# Designing a minibinder for a sorbose-family PTS IIB component

A histidine sits in a loop of the PTS system sorbose subfamily IIB component from Erysipelotrichaceae, offering a ring that can both pack and hydrogen bond. Nearby lie charged loops and a helical patch rich in methionine and leucine. This site is the target of an 81-residue minibinder.

Target sequence: MNILNCRVDDRLVHGCVATMWVPKLHVERVLCIDDESANNPMLKNALRMATPNGVFLSVLTHEKAVENLKADRYQNQAVMIVAKSPKTFLTLVDNGIPVPSLTLGNLGNIDKTADSVVISRYITVNDEEAAALEQLHEKGVRLEAKLQPADDAIADFYQVMKDKRKS

Starting binder: MSSLREIADDLERMLREVGIPYLSIRIDGKTITVDLPDRKIYYAGILLSYAILKRDGSSKAYRFYYEKGPDFYRVRAERLD

A model of the two together, with the target as the first chain:
């Protein structure tokens, strides 16, 4: 299985994913892990229509995604995995699925809670998300923040997050 | 532009079918604005994009803006032409 990119994005495949990341990385299949979308035919159809021609789309629950990835169902495919939360990728790692790096694209920009802390322009993190990102970091996952492929990344996202959340 | 009204009408039907409550759907110039009472705004944005693609196809570019006000969650889709 060739995982080209793991990305957290509130918009799932819409925006930069469909228009920039998928073409740039020559993605063959997008795995969208989102339980609400996977259980709703209209949402699945909307995500399929937004996905570029010639690119396969799987919209999966967390349970089905773990099952399929553990079974190596996408062997020999160039895969991009997209989810709305870093907790999804912690679930993958905890189930033995390799996630060598994670790109934070859009997270929590408008859905702020009392425990939310702004880390960068497009990334706001609450306590639950921070705990997941800390565990990902401890398990060796490289964390970066990057909206578009041409943008400068926050390459050491974990350290920036730790610094911002101390304040 | 009749496609913007058609897009808004399609979106209203989709939101009702999926069961996503909404406060308003408005058209101002080349912008469709959708206000929701709850946090399902990104799903409303996904459906709005779907409604746009069904009516305008890929021939028109749209810019999406997401924001939260005191009593609403908002997505706006501005046609770029």
């Amino acid at each position: 299985m060739n995982i080209l990119n793991c990305r957290v994005d509130d918009r799932l495949v819409h925006g930069c994913v469909a228009t920039m990341w998928v073409p740039k990385l020559h993605v063959e299949r997008v795995l969208c892990i989102d339980d609400e979308s996977a259980n709703n035919p209209m949402l699945k159809n909307a995500l399929r229509m937004a996905t570029p021609n010639g690119v396969f789309l799987s919209v999966l629950t967390h349970e089905k995604a773990v099952e399929n990835l553990k079974a190596d169902r996408y062997q020999n495919q160039a895969v991009m995995i997209v989810a709305k939360s870093p907790k999804t990728f912690l679930t993958l790692v905890d189930n033995g699925i390799p996630v060598p790096s994670l790109t934070l694209g859009n997270l929590g920009n408008i859905d702020k809670t009392a425990d939310s802390v702004v880390i960068s322009r497009y990334i706001t993190v609450n306590d639950e998300e921070a705990a997941a990102l800390e565990q990902l970091h401890e398990k060796g996952v490289r964390l970066e923040a990057k909206l578009q492929p041409a943008d400068d990344a926050i390459a050491d996202f974990y350290q920036v997050m730790k610094d911002k959340r101390k304040s | 532009m009749s496609s913007l009204r058609e897009i808004a009408d399609d979106l209203e039907r989709m939101l009702r079918e999926v069961g996503i409550p909404y406060l308003s759907i408005r058209i101002d110039g080349k912008t469709i604005t959708v206000d929701l009472p709850d946090r399902k705004i990104y799903y409303a944005g996904i459906l709005l994009s779907y409604a746009i693609l069904k009516r305008d196809g890929s021939s028109k570019a749209y810019r999406f803006y997401y924001e939260k006000g005191p009593d609403f969650y908002r997505v706006r889709a501005e046609r770029l032409d």

Nothing here is measured in a lab: every structure and every outcome is computed.

The binder's second helix runs across the site, with its first helix and its strands on the flanks. Each candidate is built on the current lead, the best design so far, and compared with it.

## I32V

Problem: Is the I32V variant likely to gain or lose affinity for the target?

Solution: It is likely to gain, and becomes the current lead. Binder position 32 lies in the second strand, where neither isoleucine nor the smaller valine steadily touches the target, so the contacts do not explain the improvement.

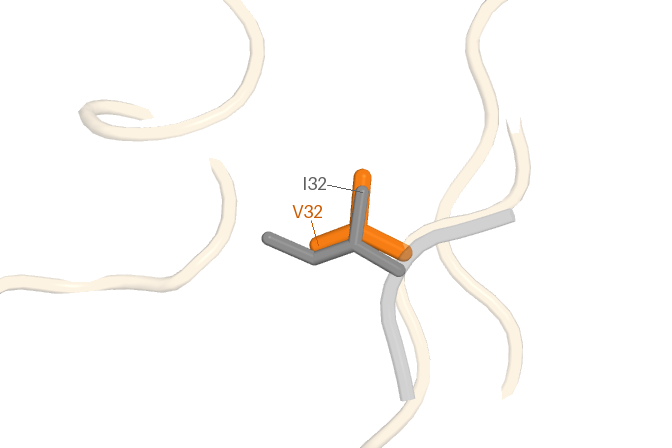
I32V, with no target residue near enough to draw; close-ups show old side chains in gray, new ones in orange and target residues in blue. Here and below, any dashes link polar atoms that lie close in one sampled model; some don't hold up in repeat predictions, and the text doesn't count them.

## V18A+S49N

Problem: After V18A+S49N, how well does this binder bind?

Solution: Probably far better, and both substitutions carry forward. In the binder's first helix, Val18 packs against the target's Asn40 and Met42; alanine keeps the Met42 contact and adds a backbone hydrogen bond to Asn40. In the second helix, Asn49 rests against the target's His14, which serine only grazes in the preceding lead. A smaller residue may let one helix settle closer while a longer one extends the other's reach, but their contributions cannot be separated.

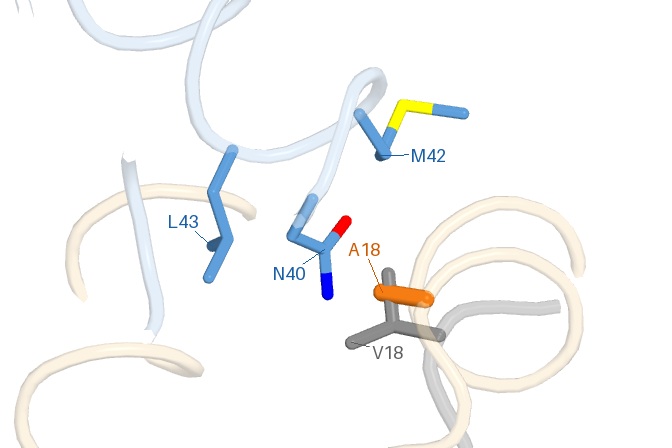
V18A with the target's Asn40, Met42 and Leu43.

## Y43W+Y50Q

Problem: What is the expected affinity change for Y43W+Y50Q?

Solution: A large decrease. In the binder's second helix, Tyr43 hydrogen bonds to the target's Asp34 and Lys84. Tryptophan packs more widely and bonds to the target's Glu36, but loses both original bonds. Further along, Gln50 bonds to the backbone of the target's Ala46 while giving up tyrosine's contacts with Met42 and Asn45. Extra bulk may be a poor exchange for a well-placed hydroxyl.

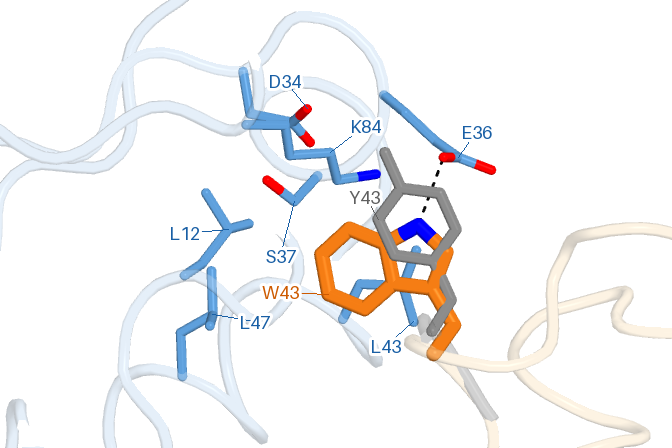
Y43W with target residues including Asp34, Glu36 and Lys84.

## Y50H+A77M

Problem: Before Y50H+A77M goes on an order sheet, does it look harmful to binding?

Solution: Yes, binding is predicted to suffer. The binder's His50 keeps the target's Ala46 and Met49 but loses Met42 and Asn45, while position 77, in the fourth strand, has no stable target contact either way. A polar ring may suit this greasy patch poorly, or methionine may disturb the binder's fold.

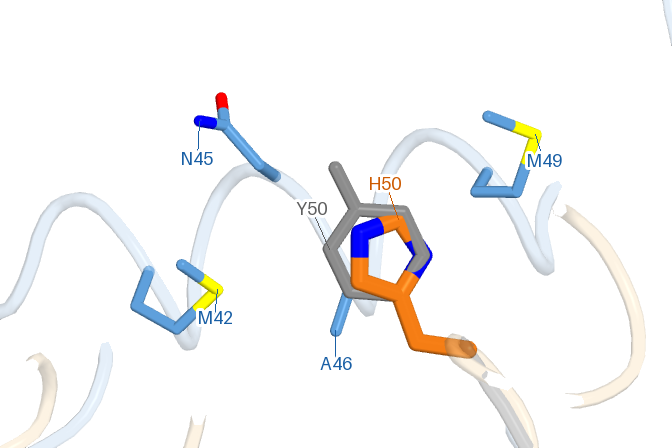
Y50H with the target's Met42, Asn45, Ala46 and Met49.

## F64T

Problem: Would F64T hurt how this binder sticks to the target?

Solution: Yes, it is predicted to hurt. Phe64, in the binder's third strand, lies against the target's His14. Threonine merely brushes the target's Arg11, and the binder's Asn49 also loses its packing on His14. Since this substitution comes alone, it suggests that the aromatic ring helps hold the histidine.

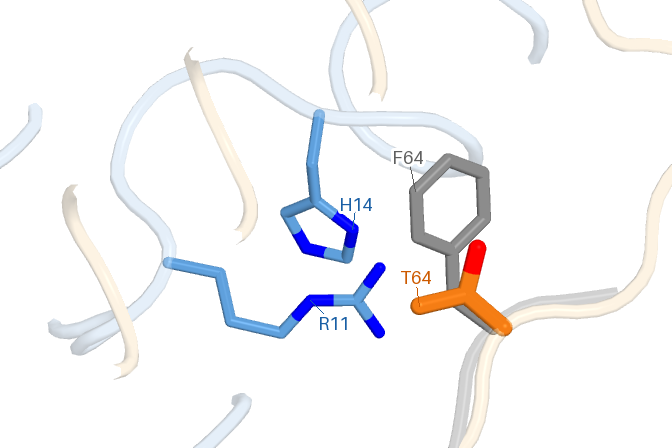
F64T with the target's Arg11 and His14.

## M14F+Y50A

Problem: With M14F+Y50A, is binding tightened or loosened?

Solution: Tightened, by the look of the prediction, and this becomes the current lead. In the binder's first helix, Phe14 takes over methionine's contact with the target's Met42, whose sulfur is a good partner for an aromatic ring. Ala50 touches only the target's Ala46 and Met49, as histidine does, so tyrosine's wider reach appears dispensable here. The binder's Lys68 also meets the target's Ile110. Either substitution could supply the gain.

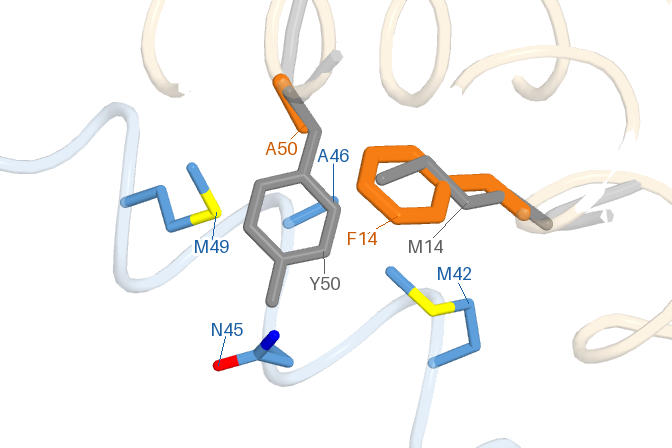
M14F and Y50A with the target's Met42, Asn45, Ala46 and Met49.

## Y42F+I46R

Problem: Is Y42F+I46R likely to gain or lose affinity?

Solution: It is likely to lose a great deal, and the prediction cannot place the binder reliably. In the lead's second helix, Tyr42 lies against the target's Asp10 and Arg11, and Ile46 against its Leu12, Ala46 and Leu47. Burying arginine among those hydrophobic residues is a plausible cause, although the lost tyrosine hydroxyl may also matter.

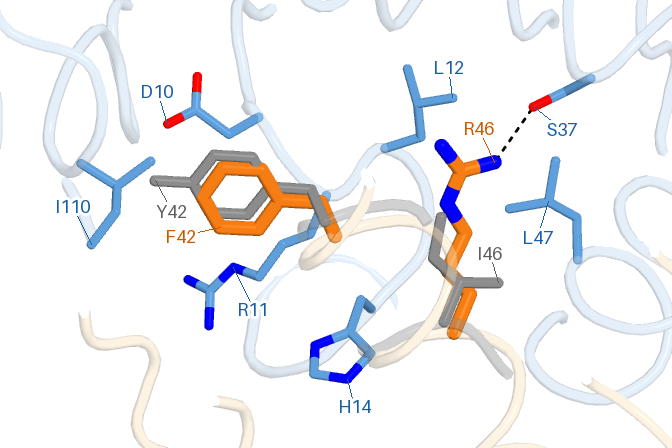
Y42F and I46R with target residues including Asp10, Arg11, Leu12 and Leu47.

## F14Y+Y43L

Problem: How well does the binder hold on after F14Y+Y43L?

Solution: Probably less well than before. The binder's Tyr14 keeps phenylalanine's contact with the target's Met42. Leu43 still touches the target's Glu36 and Leu43, but has no polar group for Asp34 and Lys84. Those missing hydrogen bonds are the likelier explanation, though the binder's Tyr66 also loses its bond to the target's His14.

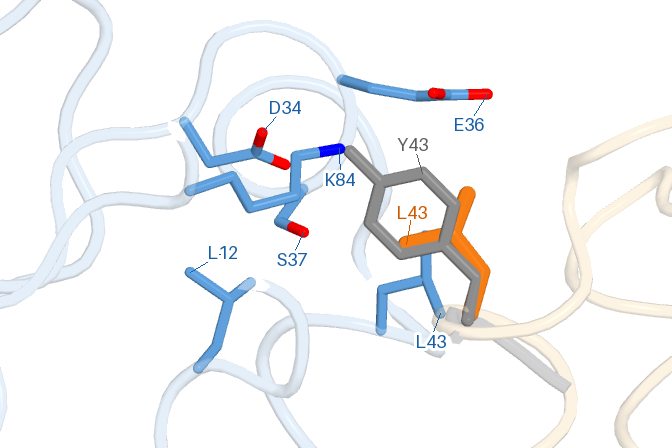
Y43L with target residues including Asp34, Leu43 and Lys84.

## R39H+I46Y

Problem: What affinity change is expected from R39H+I46Y?

Solution: A decrease. Arg39, in a binder loop, forms a salt bridge with the target's Asp111, which the shorter, mostly neutral histidine scarcely reaches. The binder's Tyr46 keeps the target's Leu12 and Leu47, loses Ala46, adds Arg11 and His14, and bonds to the backbone of Asp10. The new contacts may not repay the lost bridge, or the ring may crowd the interface.

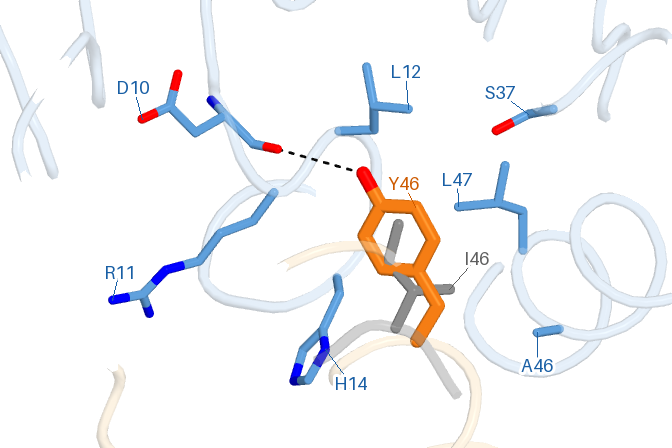
I46Y with target residues including Asp10, Leu12, His14 and Leu47.

## K40A+Y43R

Problem: Should anyone ordering K40A+Y43R expect binding to suffer?

Solution: Yes, the predicted loss is large. Alanine removes the salt bridge from the binder's loop residue Lys40 to the target's Glu36. Arg43 forms its own bridge to Glu36, but abandons tyrosine's bonds to the target's Asp34 and Lys84. Relocating the charge apparently does not compensate, perhaps because it now sits near the positive Lys84.

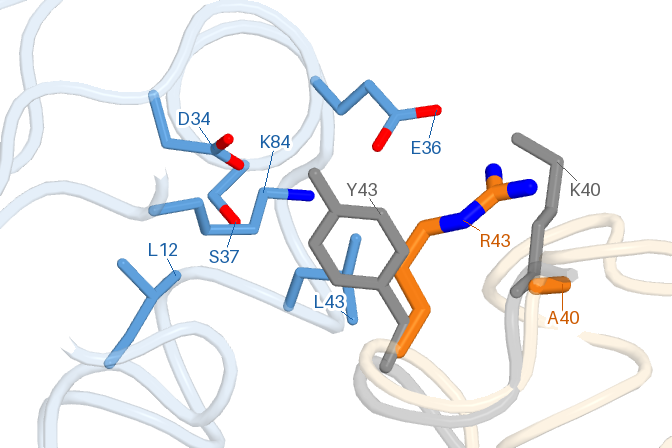
K40A and Y43R with target residues including Asp34, Glu36 and Lys84.

## Y43N+K68F

Problem: Would Y43N+K68F weaken the binder's grip?

Solution: Yes, it is predicted to. The binder's Asn43 hydrogen bonds to the target's Glu36 and Lys84, but misses Asp34 and packs less widely than tyrosine. In the third strand, Phe68 keeps lysine's contact with the target's Ile110 and loses Asp111. Each position seems to give up part of a combined polar and packing role.

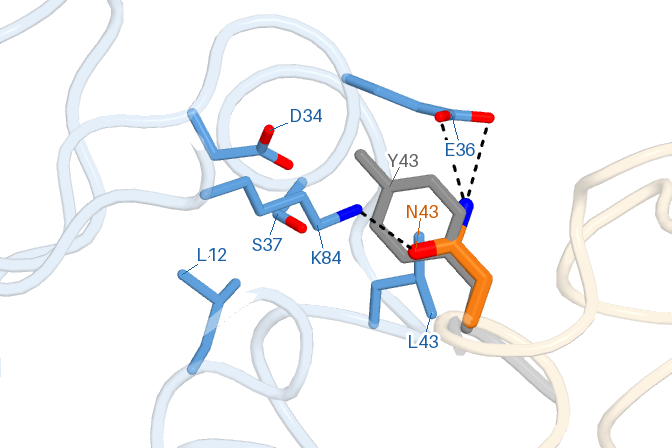
Y43N with target residues including Asp34, Glu36 and Lys84.

## F14A+N49A

Problem: Does F14A+N49A tighten or loosen binding?

Solution: It loosens it, going by the prediction. The binder's Ala14 hardly reaches the target's Met42. Ala49 still touches the target's His14 but cannot make the hydrogen bond that asparagine makes in the current lead, and the binder's Tyr66 loses its bond to His14 too. Thinner packing and a less secure histidine could both contribute.

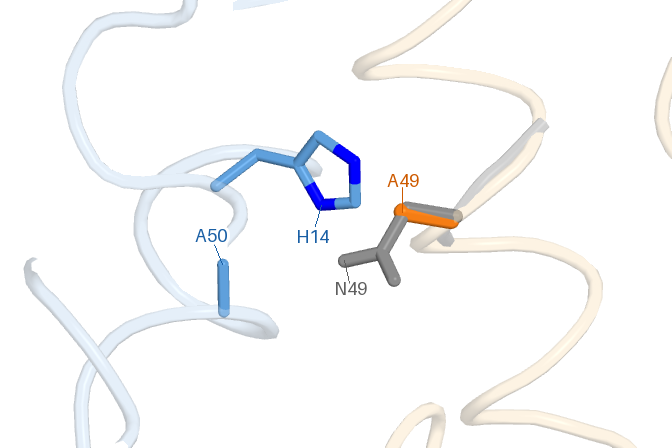
N49A with the target's His14 and Ala50.

## A18H+Y42N

Problem: Is affinity likely to rise or fall with A18H+Y42N?

Solution: It is likely to fall sharply, with no dependable bound structure emerging. Histidine adds bulk where the binder's Ala18 sits close to the target's Asn40 and Met42, and asparagine removes the ring that Tyr42 lays against the target's Asp10 and Arg11. Crowding at one spot and a gap at the other are possible causes.

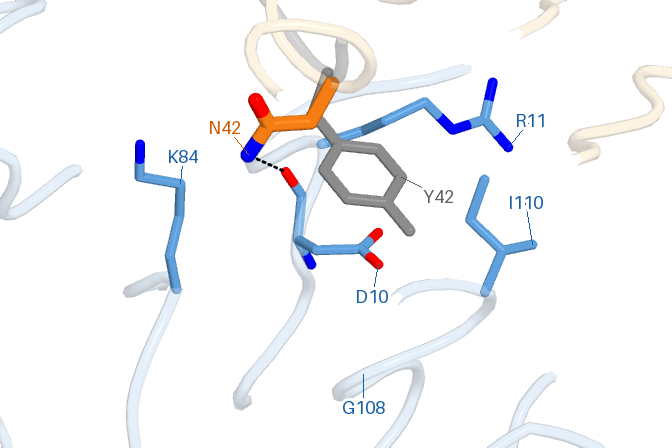
Y42N with target residues including Asp10, Arg11 and Ile110.

## A18T+I41M

Problem: After A18T+I41M, how well does this design bind?

Solution: Probably less well. The binder's Thr18 keeps alanine's contacts and adds packing against the target's Asn40, while Met41, in the second helix, touches the target's Ile110 as isoleucine does. The contacts offer no clear explanation, though threonine is branched like the original valine and favors helices less than alanine.

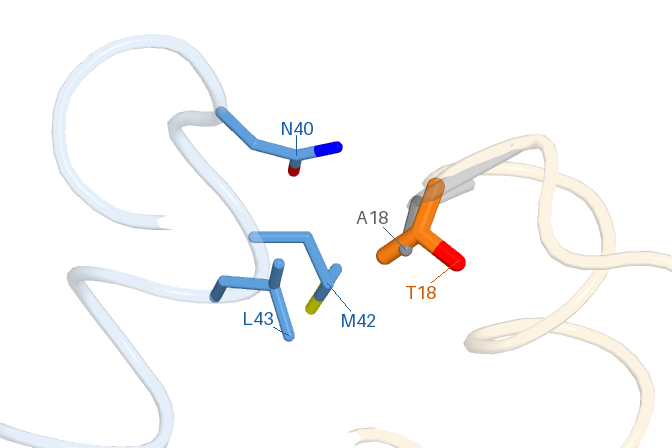
A18T with the target's Asn40, Met42 and Leu43.

## Y42N+L53Y

Problem: What is the expected effect of Y42N+L53Y on affinity?

Solution: A decrease. The binder's Asn42 touches the target's Ile110 in place of Asp10 and Arg11. Further along that helix, Tyr53 only skims the target's Met49 and Ala50, where leucine packs well. Both changes may loosen the fit. Because Y42N still allows a bound structure here, His18 probably contributes to the steeper drop with A18H+Y42N.

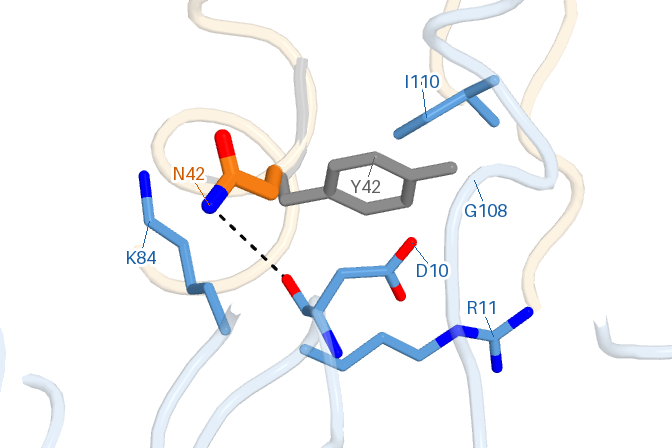
Y42N with target residues including Asp10, Arg11 and Ile110.

## K40L+N49A

Problem: Ahead of ordering K40L+N49A, is there reason to expect weaker binding?

Solution: Yes, weaker binding is predicted. The binder's Leu40 cannot form lysine's salt bridge with the target's Glu36, and Ala49 again lacks the hydrogen bond to the target's His14. The binder's Tyr42 gains a bond to the target's Asp10, but that seems too little to offset the lost polar pairings.

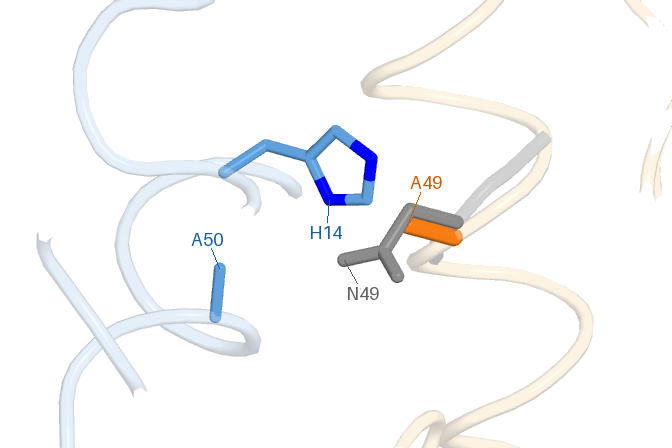
N49A with the target's His14 and Ala50.

## K68R

Problem: Would K68R hurt how this binder sticks?

Solution: No, it likely has no real effect, and the current lead stays. The binder's Lys68 packs against the target's Ile110 and Asp111, whereas arginine only brushes Ile110 and Lys112. That packing therefore seems to matter little, at least with the positive charge preserved.

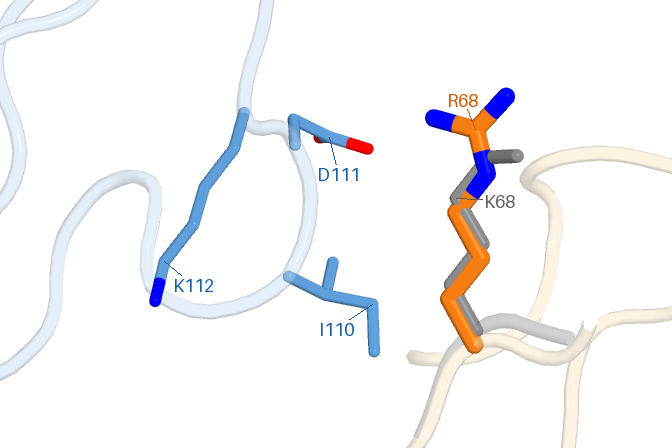
K68R with the target's Ile110, Asp111 and Lys112.

## What this target wants

The best design carries M14F+V18A+I32V+S49N+Y50A. It is predicted to bind far better than the start, with a confidently modelled interface.

Final binder: MSSLREIADDLERFLREAGIPYLSIRIDGKTVTVDLPDRKIYYAGILLNAAILKRDGSSKAYRFYYEKGPDFYRVRAERLD

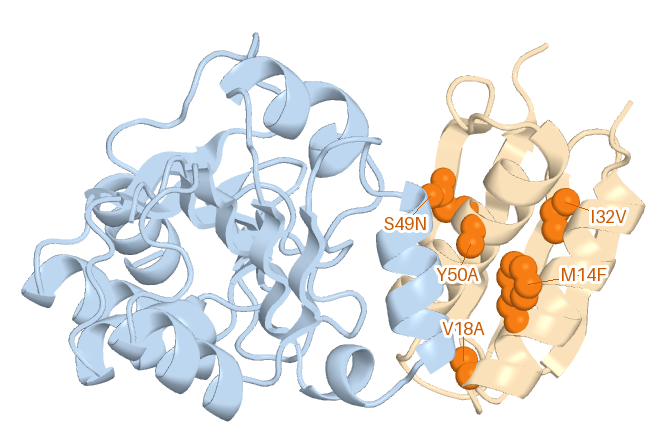
The final complex, with the target in pale blue, the binder in pale orange and changed side chains as orange spheres.

Most substitutions come in pairs, so these preferences are inferences. The predictions favor an interface centered on the binder's second helix: Tyr43 bonding to the target's Asp34 and Lys84, Tyr42 against its Asp10 and Arg11, and aliphatic residues at binder positions 46, 47 and 53 covering the hydrophobic patch, with alanine sufficient at 50.

Around the target's His14, they favor an aromatic ring at binder position 64 and hydrogen bonds from the binder's Asn49 and Tyr66. Beside the target's Met42, they favor phenylalanine at binder position 14 and alanine at 18. Positive charges at binder positions 39 and 40 complement the target's Asp111 and Glu36, and either lysine or arginine serves at 68.

The predictions argue against replacing the binder's Tyr42 or Tyr43, putting charge or bulk at 46, enlarging 18, or stripping away the salt bridges and the partners of the target's His14.